The target is phage tail protein GpE+E from Pseudomonadota, possibly one domain of it.

Target sequence: MSQTPKTVTIPLEEPILRGEQKIDQLTLRRPQAGELRGVRLAELTNGDVGAVLAVLPRISSPILTPTEAAELDPVDLAAATSEIIGFFMTKPQRQELEARKSSY

Starting nanobody, numbered sequentially along the chain: QVQLQESGGGLVQAGGSLRLSCAASGSSGSFLLMGWYRQAPGKQRELVAHSLLSLSTDYADSVKGRFTISRDNAKNTVYLQMNSLKPEDTAVYYCNAARLSGSGGFLDYWGQGTQVTVSS

Backbone model:
């Protein structure tokens, strides 16, 4: 049993406005293979903006429109990109990353 | 192919400041890690600072409070502001960027290094 579905919630520095509704956070879930269709995985895992913007609407709660995703503040896009990349890290990659930190 | 180019090194008196820059070219997209290492003569290369995406930073204890890393992910550029410099900071400073490999592990890229010399 190697996987448990994961979600992460990020606060938005610039809330999304839908008329009177204000979205001030997004919950992102781990993409399934079907949600990666049409996306080059290598570009997504390197944080390509086009790849992130294609995937983000498919995995967000509330569900963003493609226009809302494309209009995200750059700080919020960077935060979302970070969390999406985290979904693809293997256990050895996490271990290597930790070893690069605080090696004192 | 990815290329890292450092700039901003030089000679400075103790107590002075320098700002290093490193721009990555030849690639689209972000790097998981961007950071700075240094190597003094006869010593092993050591971590100075690195930034994990835009959200997390880590510093060697010897530079905390004096050095600040920042990055501009849109430009694939990382900066190191070095204040209150000491002669012990004299070293070649190397830029590093790292990505997840599709086959596991990391792909690391290194700059050629820039000399920082701090005189007493």
């Amino acid at each position: 049993m190697s996987q448990t579905p994961k979600t992460v919630t990020i606060p938005l520095e610039e809330p999304i406005l839908r008329g009177e509704q204000k979205i001030d956070q997004l919950t992102l879930r781990r993409p399934q293979a079907g949600e990666l269709r049409g996306v080059r995985l290598a570009e997504l895992t390197n944080g390509d903006v086009g790849a992130v913007l294609a995937v983000l609407p498919r995995i967000s709660s509330p569900i963003l429109t493609p226009t809302e995703a494309a209009e995200l503040d750059p700080v919020d896009l960077a935060a979302a990109t970070s969390e999406i990349i985290g979904f693809f890290m293997t256990k050895p990659q996490r271990q290597e990353l930790e070893a690069r930190k605080s090696s004192y | 192919q990815v290329q890292l180019q450092e700039s901003g090194g030089g000679l400075v008196q103790a107590g002075g400041s320098l700002r290093l820059s490193c721009a990555a070219s030849g690639s689209s997209g972000s790097f998981l890690l961007m950071g700075w290492y240094r190597q003094a003569p006869g010593k092993q290369r050591e971590l100075v600072a690195h930034s994990l995406l835009s959200l997390s930073t880590d510093y060697a204890d010897s530079v905390k409070g004096r050095f600040t890393i920042s990055r501009d992910n849109a430009k694939n550029t990382v900066y190191l502001q070095m204040n209150s410099l000491k002669p012990e900071d004299t070293a070649v400073y190397y830029c590093n960027a790292a990505r997840l490999s599709g086959s596991g592990g990391f792909l690391d890229y290194w700059g050629q290094g820039t000399q920082v010399t701090v005189s007493s």

All structures and effects on binding here are computed predictions, not measurements.

## Mutant 1: D58Y, R99K, G102L

For D58Y, R99K and G102L together, the predicted binding verdict is favorable. In CDR2, Asp58 hydrogen-bonds to the backbone of target Ser102, whereas Tyr58 bonds to the backbone of target Lys101 and lies against that residue. In CDR3, Lys99 meets target Asn46 more closely than arginine does. Binder Leu102 reaches target Leu41 and Ala42, where glycine has no lasting contact. Burying this nonpolar surface plausibly helps, though no mutation is isolated. This mutant becomes the current lead.

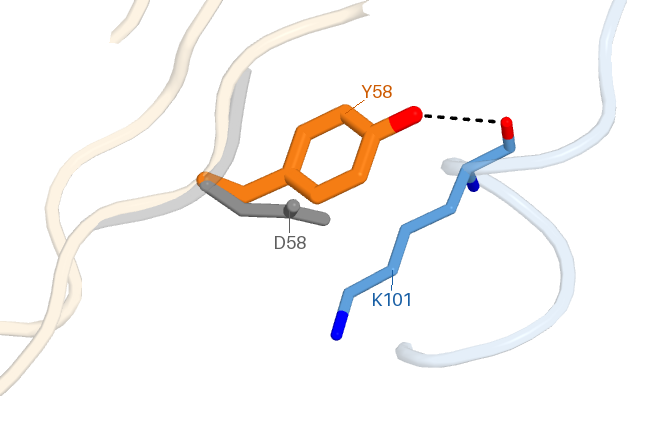
D58Y beside target Lys101, with the old side chain gray, the new one orange and target residues blue. Here and below, any dashes link polar atoms that lie close in one sampled model; the text counts only contacts that most of the models share.

## Mutant 2: F31Y, L100R, G104S

Incorporating F31Y, L100R and G104S is predicted to reduce affinity sharply. In the current lead, Phe31 (CDR1) and Gly104 (CDR3) only graze the target, while binder Leu100 rests on target Thr45, Met89 and Gln93. A charged arginine may suit that partly nonpolar site poorly, but the mutant cannot be placed reliably, so the cause is uncertain.

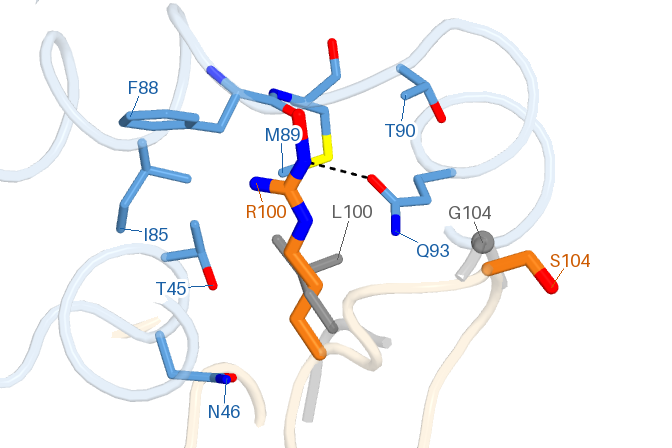
L100R and G104S near target Thr45, Ile85, Met89 and Gln93.

## Mutant 3: S30Y, H50L

With S30Y and H50L, the modelled hold on the target is tighter. Ser30 in CDR1 hardly reaches the target, but Tyr30 covers target Val49 and Thr81 and forms a backbone-to-backbone hydrogen bond with target Gly47. In CDR2, Leu50 replaces a loosely engaged histidine and lies against target Arg100 and Lys101, whose long hydrocarbon stems can accommodate a nonpolar neighbor. Both mutations join the current lead.

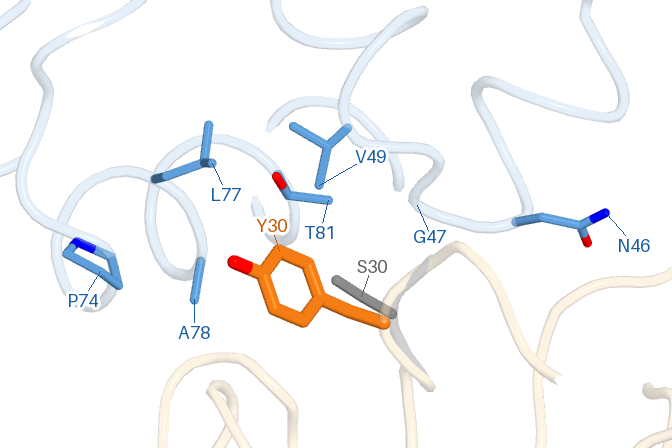
S30Y near target Gly47, Val49 and Thr81.

## Mutant 4: Y30I, F106L

Looking at Y30I with F106L, the computed verdict is unfavorable. Ile30 contacts target Ala78 and Thr81 but gives up the bond to target Gly47. In CDR3, Leu106 keeps phenylalanine's contacts with target Gln93, Glu96 and Leu97 but misses target Arg100. The nanobody shifts, and its Leu33 and Leu50 lose that arginine too. The current lead stands.

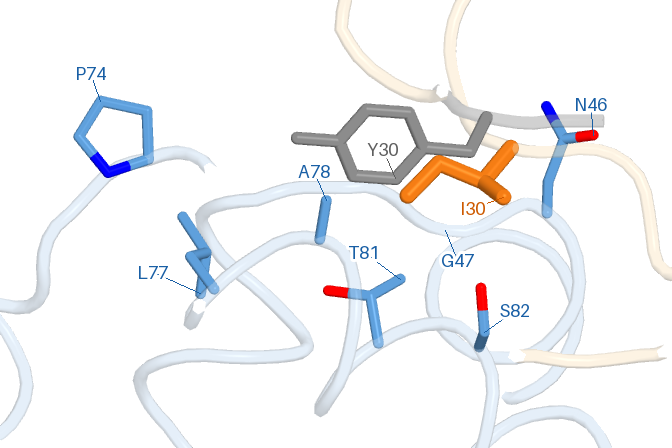
Y30I near target Gly47, Ala78 and Thr81.

## Mutant 5: Y30I, K99R

Incorporating Y30I and K99R is expected to leave affinity about the same. Ile30 now touches target Gly47 and moves its backbone bond to target Asn46, against which binder Arg99 lies as lysine does. Isoleucine seems acceptable here, which points tentatively to F106L as the liability in mutant 4. Neither mutation is kept.

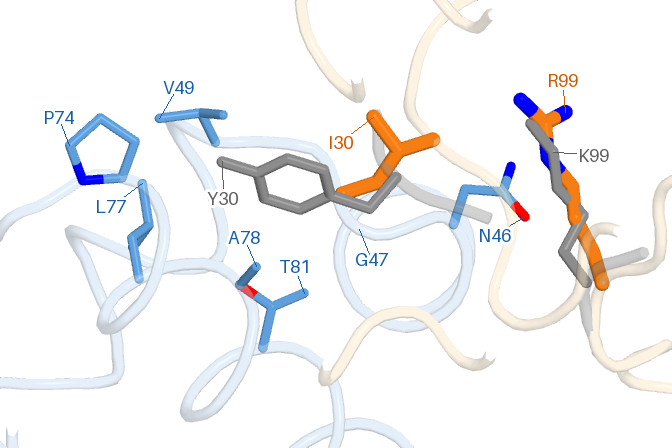
Y30I and K99R near target Asn46, Gly47 and Val49.

## Mutant 6: Y30R, L50H

Y30R and L50H make the predicted hold much looser. Arg30 merely brushes target Asn46 and Val49, without tyrosine's packing or backbone bond, and His50 gives up leucine's close fit against target Arg100 and Lys101. Both gains in contact from mutant 3 are undone, probably explaining the decline. The current lead is retained.

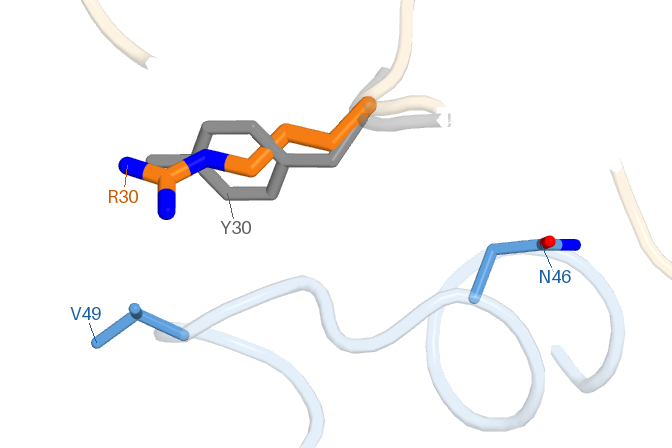
Y30R beside target Asn46 and Val49.

## Mutant 7: Y30H, L100T, S101T

For Y30H, L100T and S101T, the predicted verdict is strongly unfavorable. His30 remains well engaged, hydrogen-bonding to target Asn46 and Ser82, and binder Thr101 keeps serine's backbone bond to target Gln93. Binder Thr100, however, touches Gln93 in place of leucine's partners, target Ile85 and Met89. Uncovering that hydrophobic patch is the likeliest cost, and the mutant is set aside.

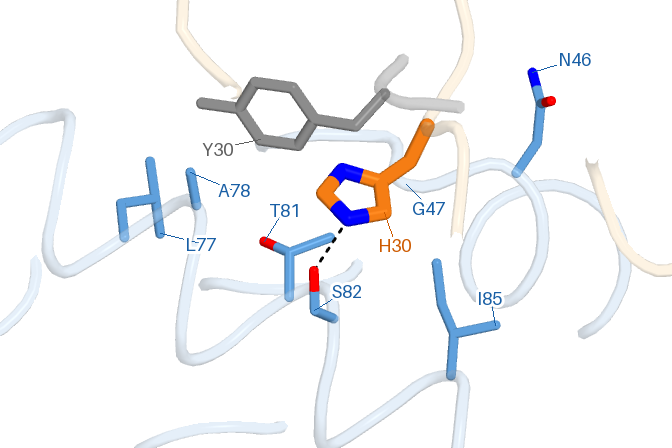
Y30H near target Asn46, Thr81, Ser82 and Ile85.

## Mutant 8: S54N, L55G

Incorporating S54N and L55G is predicted to boost affinity. Ser54 in CDR2 only skims target Ser82, whereas Asn54 bonds to it through the binder's backbone. Neither leucine nor glycine at 55 makes a persistent contact. Asparagine and glycine both favor tight turns, so the pair may let the loop settle against the target helix. This mutant becomes the current lead.

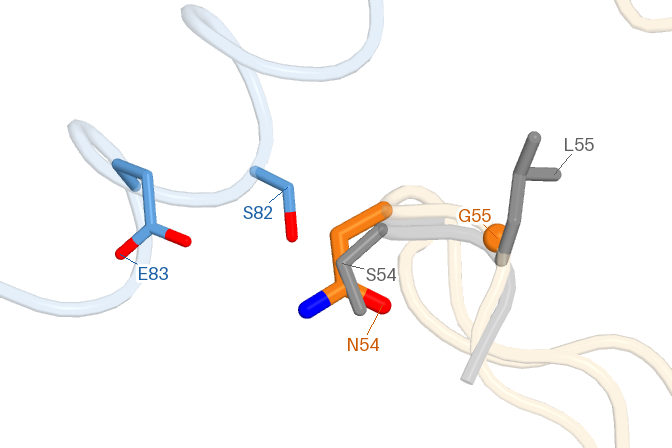
S54N and L55G near target Ser82 and Glu83.

## Mutant 9: D108E

With D108E, the modelled hold is neither tighter nor looser. Either acid at this CDR3 position forms a salt bridge with target Arg100, though the longer glutamate also approaches the like charge of target Glu96. Nearby, binder Phe106 trades target Leu97 and Arg100 for Met89. The preserved bridge may explain the tolerance, and Asp108 stays.

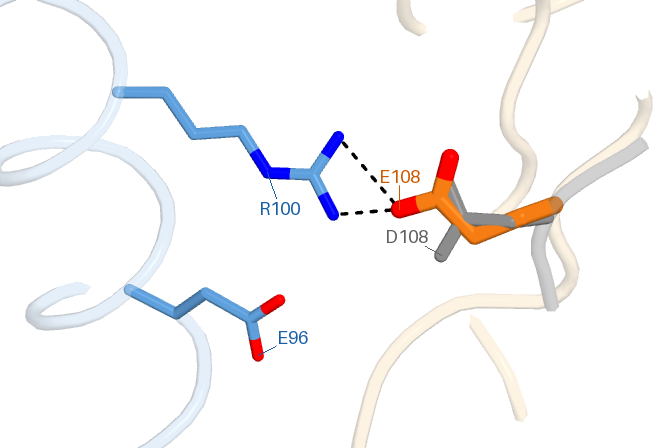
D108E with target Glu96 and Arg100.

## Mutant 10: G29A, L52V

Looking at G29A with L52V, the computed verdict is neutral. Like glycine, Ala29 in CDR1 sits at the fringe of target Asn46, Gly47 and Asp48. In CDR2, the shorter Val52 loses leucine's contact with target Leu97, which appears dispensable. The current lead is unchanged.

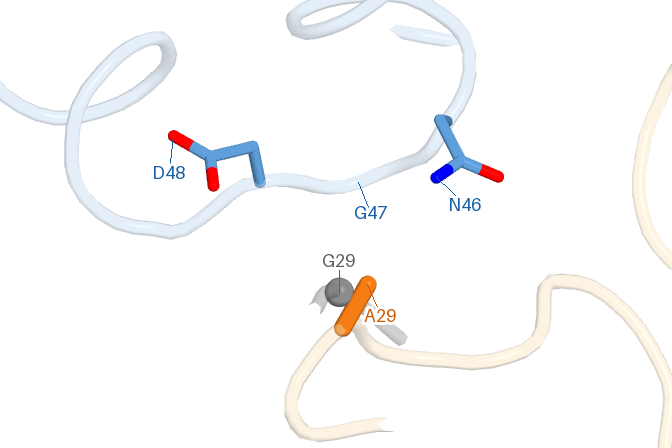
G29A beside target Asn46, Gly47 and Asp48.

## Mutant 11: L100K, L102G, G105H

Incorporating L100K, L102G and G105H is expected to reduce affinity. Binder Lys100 keeps leucine's contacts with target Ile85 and Met89 and adds a hydrogen bond to the backbone of target Phe88. However, binder Gly102 vacates target Leu41 and Ala42, and His105 loses glycine's backbone bond to target Gln93. These CDR3 losses may outweigh the new contacts, and nothing is carried forward.

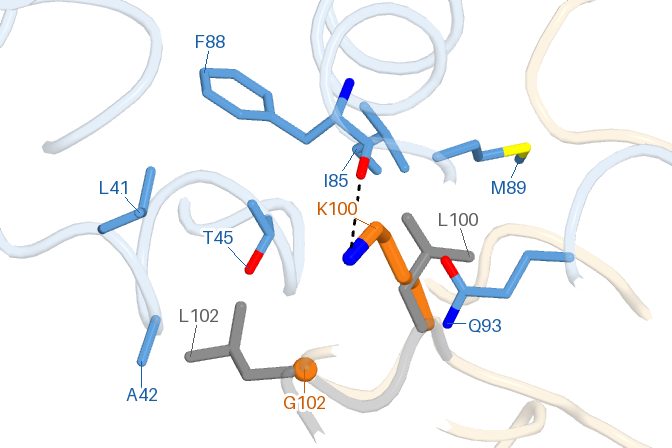
L100K and L102G near target Leu41, Ala42, Ile85, Phe88 and Met89.

## Mutant 12: L107Y

L107Y makes the predicted hold tighter. Neither side chain at this CDR3 position contacts the target consistently, so direct contact does not explain the gain. Elsewhere, binder Leu32 gains target Met89, binder Leu100 gains target Phe88, and binder Lys99 bonds to the backbone of target Asn46, while binder Phe106 loses target Leu97. Tyrosine may act by adjusting the loop's shape. It joins the current lead.

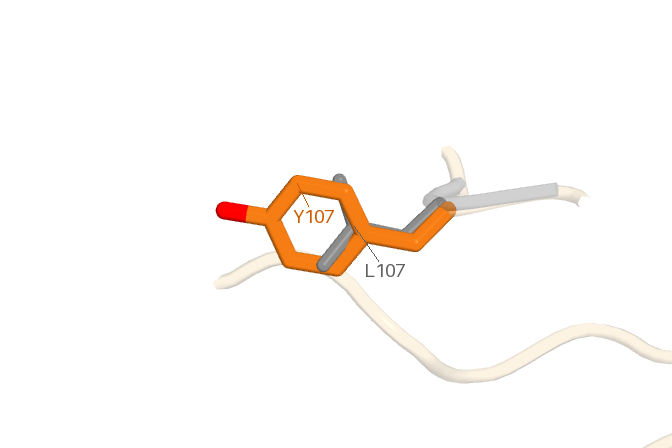
L107Y, with no target residue close enough to be drawn.

## Mutant 13: Y58L, F106S

For Y58L with F106S, the predicted verdict is strongly unfavorable. Leu58 still lies against target Lys101. Ser106 hydrogen-bonds to target Arg100, but gives up the ring's broad contact with target Gln93, Glu96 and Arg100. One polar bond probably cannot replace that buried surface, consistent with mutant 4. The current lead stands.

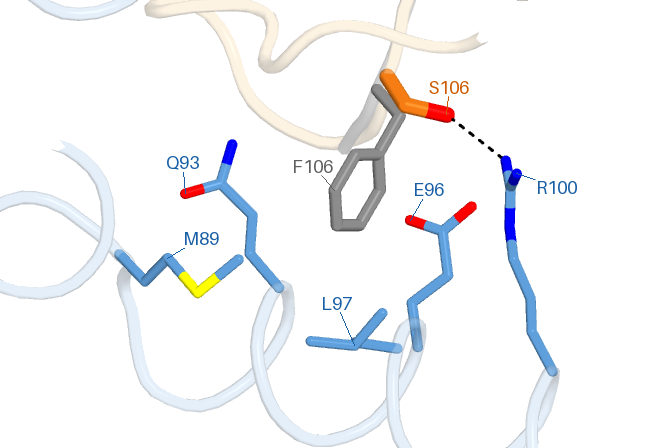
F106S near target Gln93, Glu96, Leu97 and Arg100.

## Mutant 14: L100M, G104R, D108P

Incorporating L100M, G104R and D108P is predicted to reduce affinity greatly. No dependable binding arrangement emerges, so the new contacts are unknown. Methionine replaces a leucine nestled among target Thr45, Ile85, Phe88, Met89 and Gln93, and arginine replaces a flexible glycine. Proline cannot make aspartate's salt bridge with target Arg100 and may also distort CDR3. None is kept.

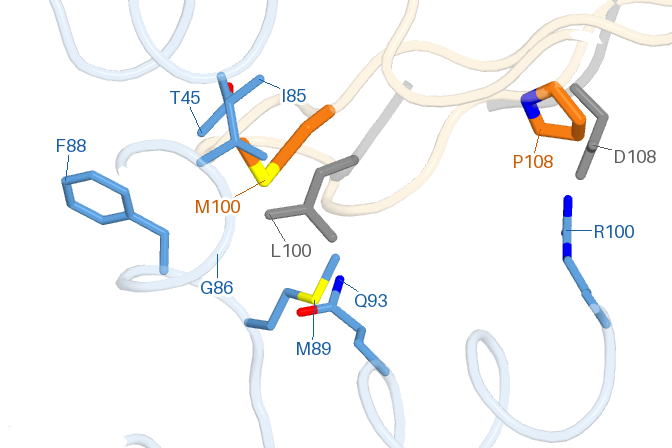
L100M and D108P, laid onto the current lead's pose, near target Ile85, Phe88, Met89 and Arg100.

## Mutant 15: S27D, L33F

With S27D and L33F, both in CDR1, the modelled hold is looser. Asp27 adds a hydrogen bond to target Asn46 that serine lacks, and Phe33 meets target Leu97 and Arg100 as leucine does. Yet binder Leu32 loses target Met89, and binder Phe106 loses target Arg100. The larger ring may crowd its neighbors, though the contacts do not settle this. The current lead is retained.

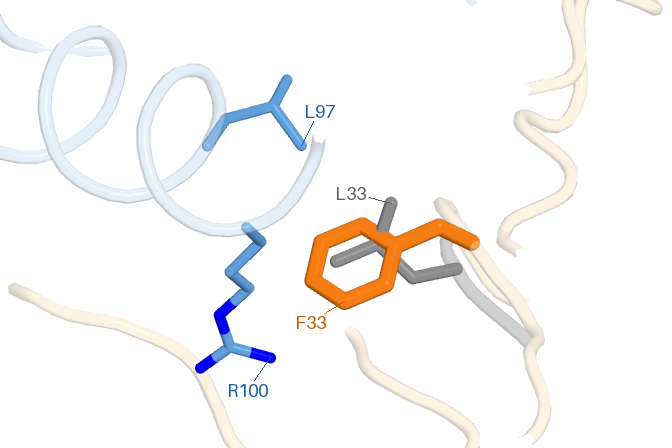
L33F beside target Leu97 and Arg100.

## Mutant 16: L33N, L50A, G105T

Looking at L33N, L50A and G105T, the computed verdict is strongly unfavorable. Polar Asn33 and small Ala50 largely abandon the surface that the leucines cover on target Leu97, Arg100 and Lys101. Thr105 also loses glycine's backbone bond to target Gln93. All three weaken contact with the same helix, and their effects cannot be separated. The mutant is not kept.

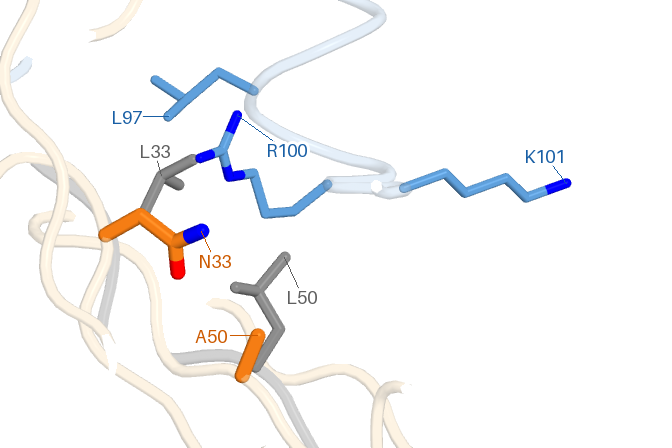
L33N and L50A near target Leu97, Arg100 and Lys101.

## The final design

The best design is mutant 12, carrying S30Y, H50L, S54N, L55G, D58Y, R99K, G102L and L107Y. Its interface is modelled with confidence, and its predicted binding is far better than the starting nanobody's.

Final sequence: QVQLQESGGGLVQAGGSLRLSCAASGSSGYFLLMGWYRQAPGKQRELVALSLLNGSTYYADSVKGRFTISRDNAKNTVYLQMNSLKPEDTAVYYCNAAKLSLSGGFYDYWGQGTQVTVSS

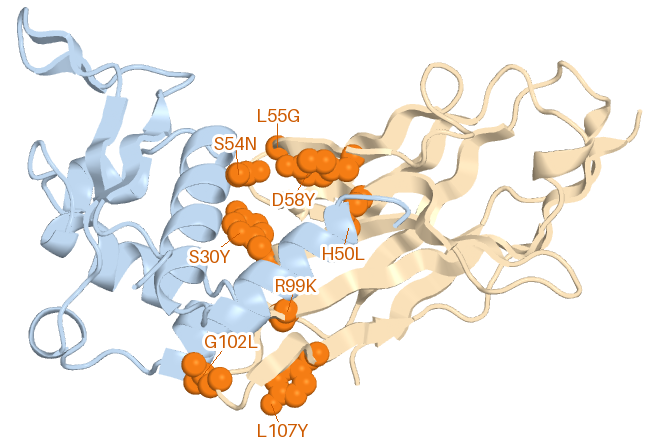
The final complex, with the target pale blue, the binder pale orange and side chains that differ from the start as orange spheres.

## What the target wants

The predictions favor nonpolar cover across the target's helices, although most mutations were tested only in combination. Binder Leu100 and Leu32 cover target Ile85 and Met89, and binder Leu102 covers target Leu41 and Ala42. Along the target helix from Gln93 to Lys101, the preferred binder residues are leucines at 33 and 50 and aromatic rings at 58 and 106. Near target Gly47, binder position 30 suits tyrosine, with isoleucine apparently tolerated.

Polar contacts complete the fit. The predictions favor an acid at binder 108 for target Arg100, lysine or arginine at binder 99 for target Asn46, and backbone bonds from binder Ser101 and Gly105 to target Gln93. They also favor the binder's Asn54–Gly55 pair near target Ser82, and binder Tyr107 despite its lack of direct contact.

Be wary of shrinking the binder's nonpolar anchors or making them polar, enlarging Leu33, or replacing Leu100, Gly104 or Gly105, since every mutant that does so has weaker predicted binding. An added hydrogen bond is not enough to rescue several of them.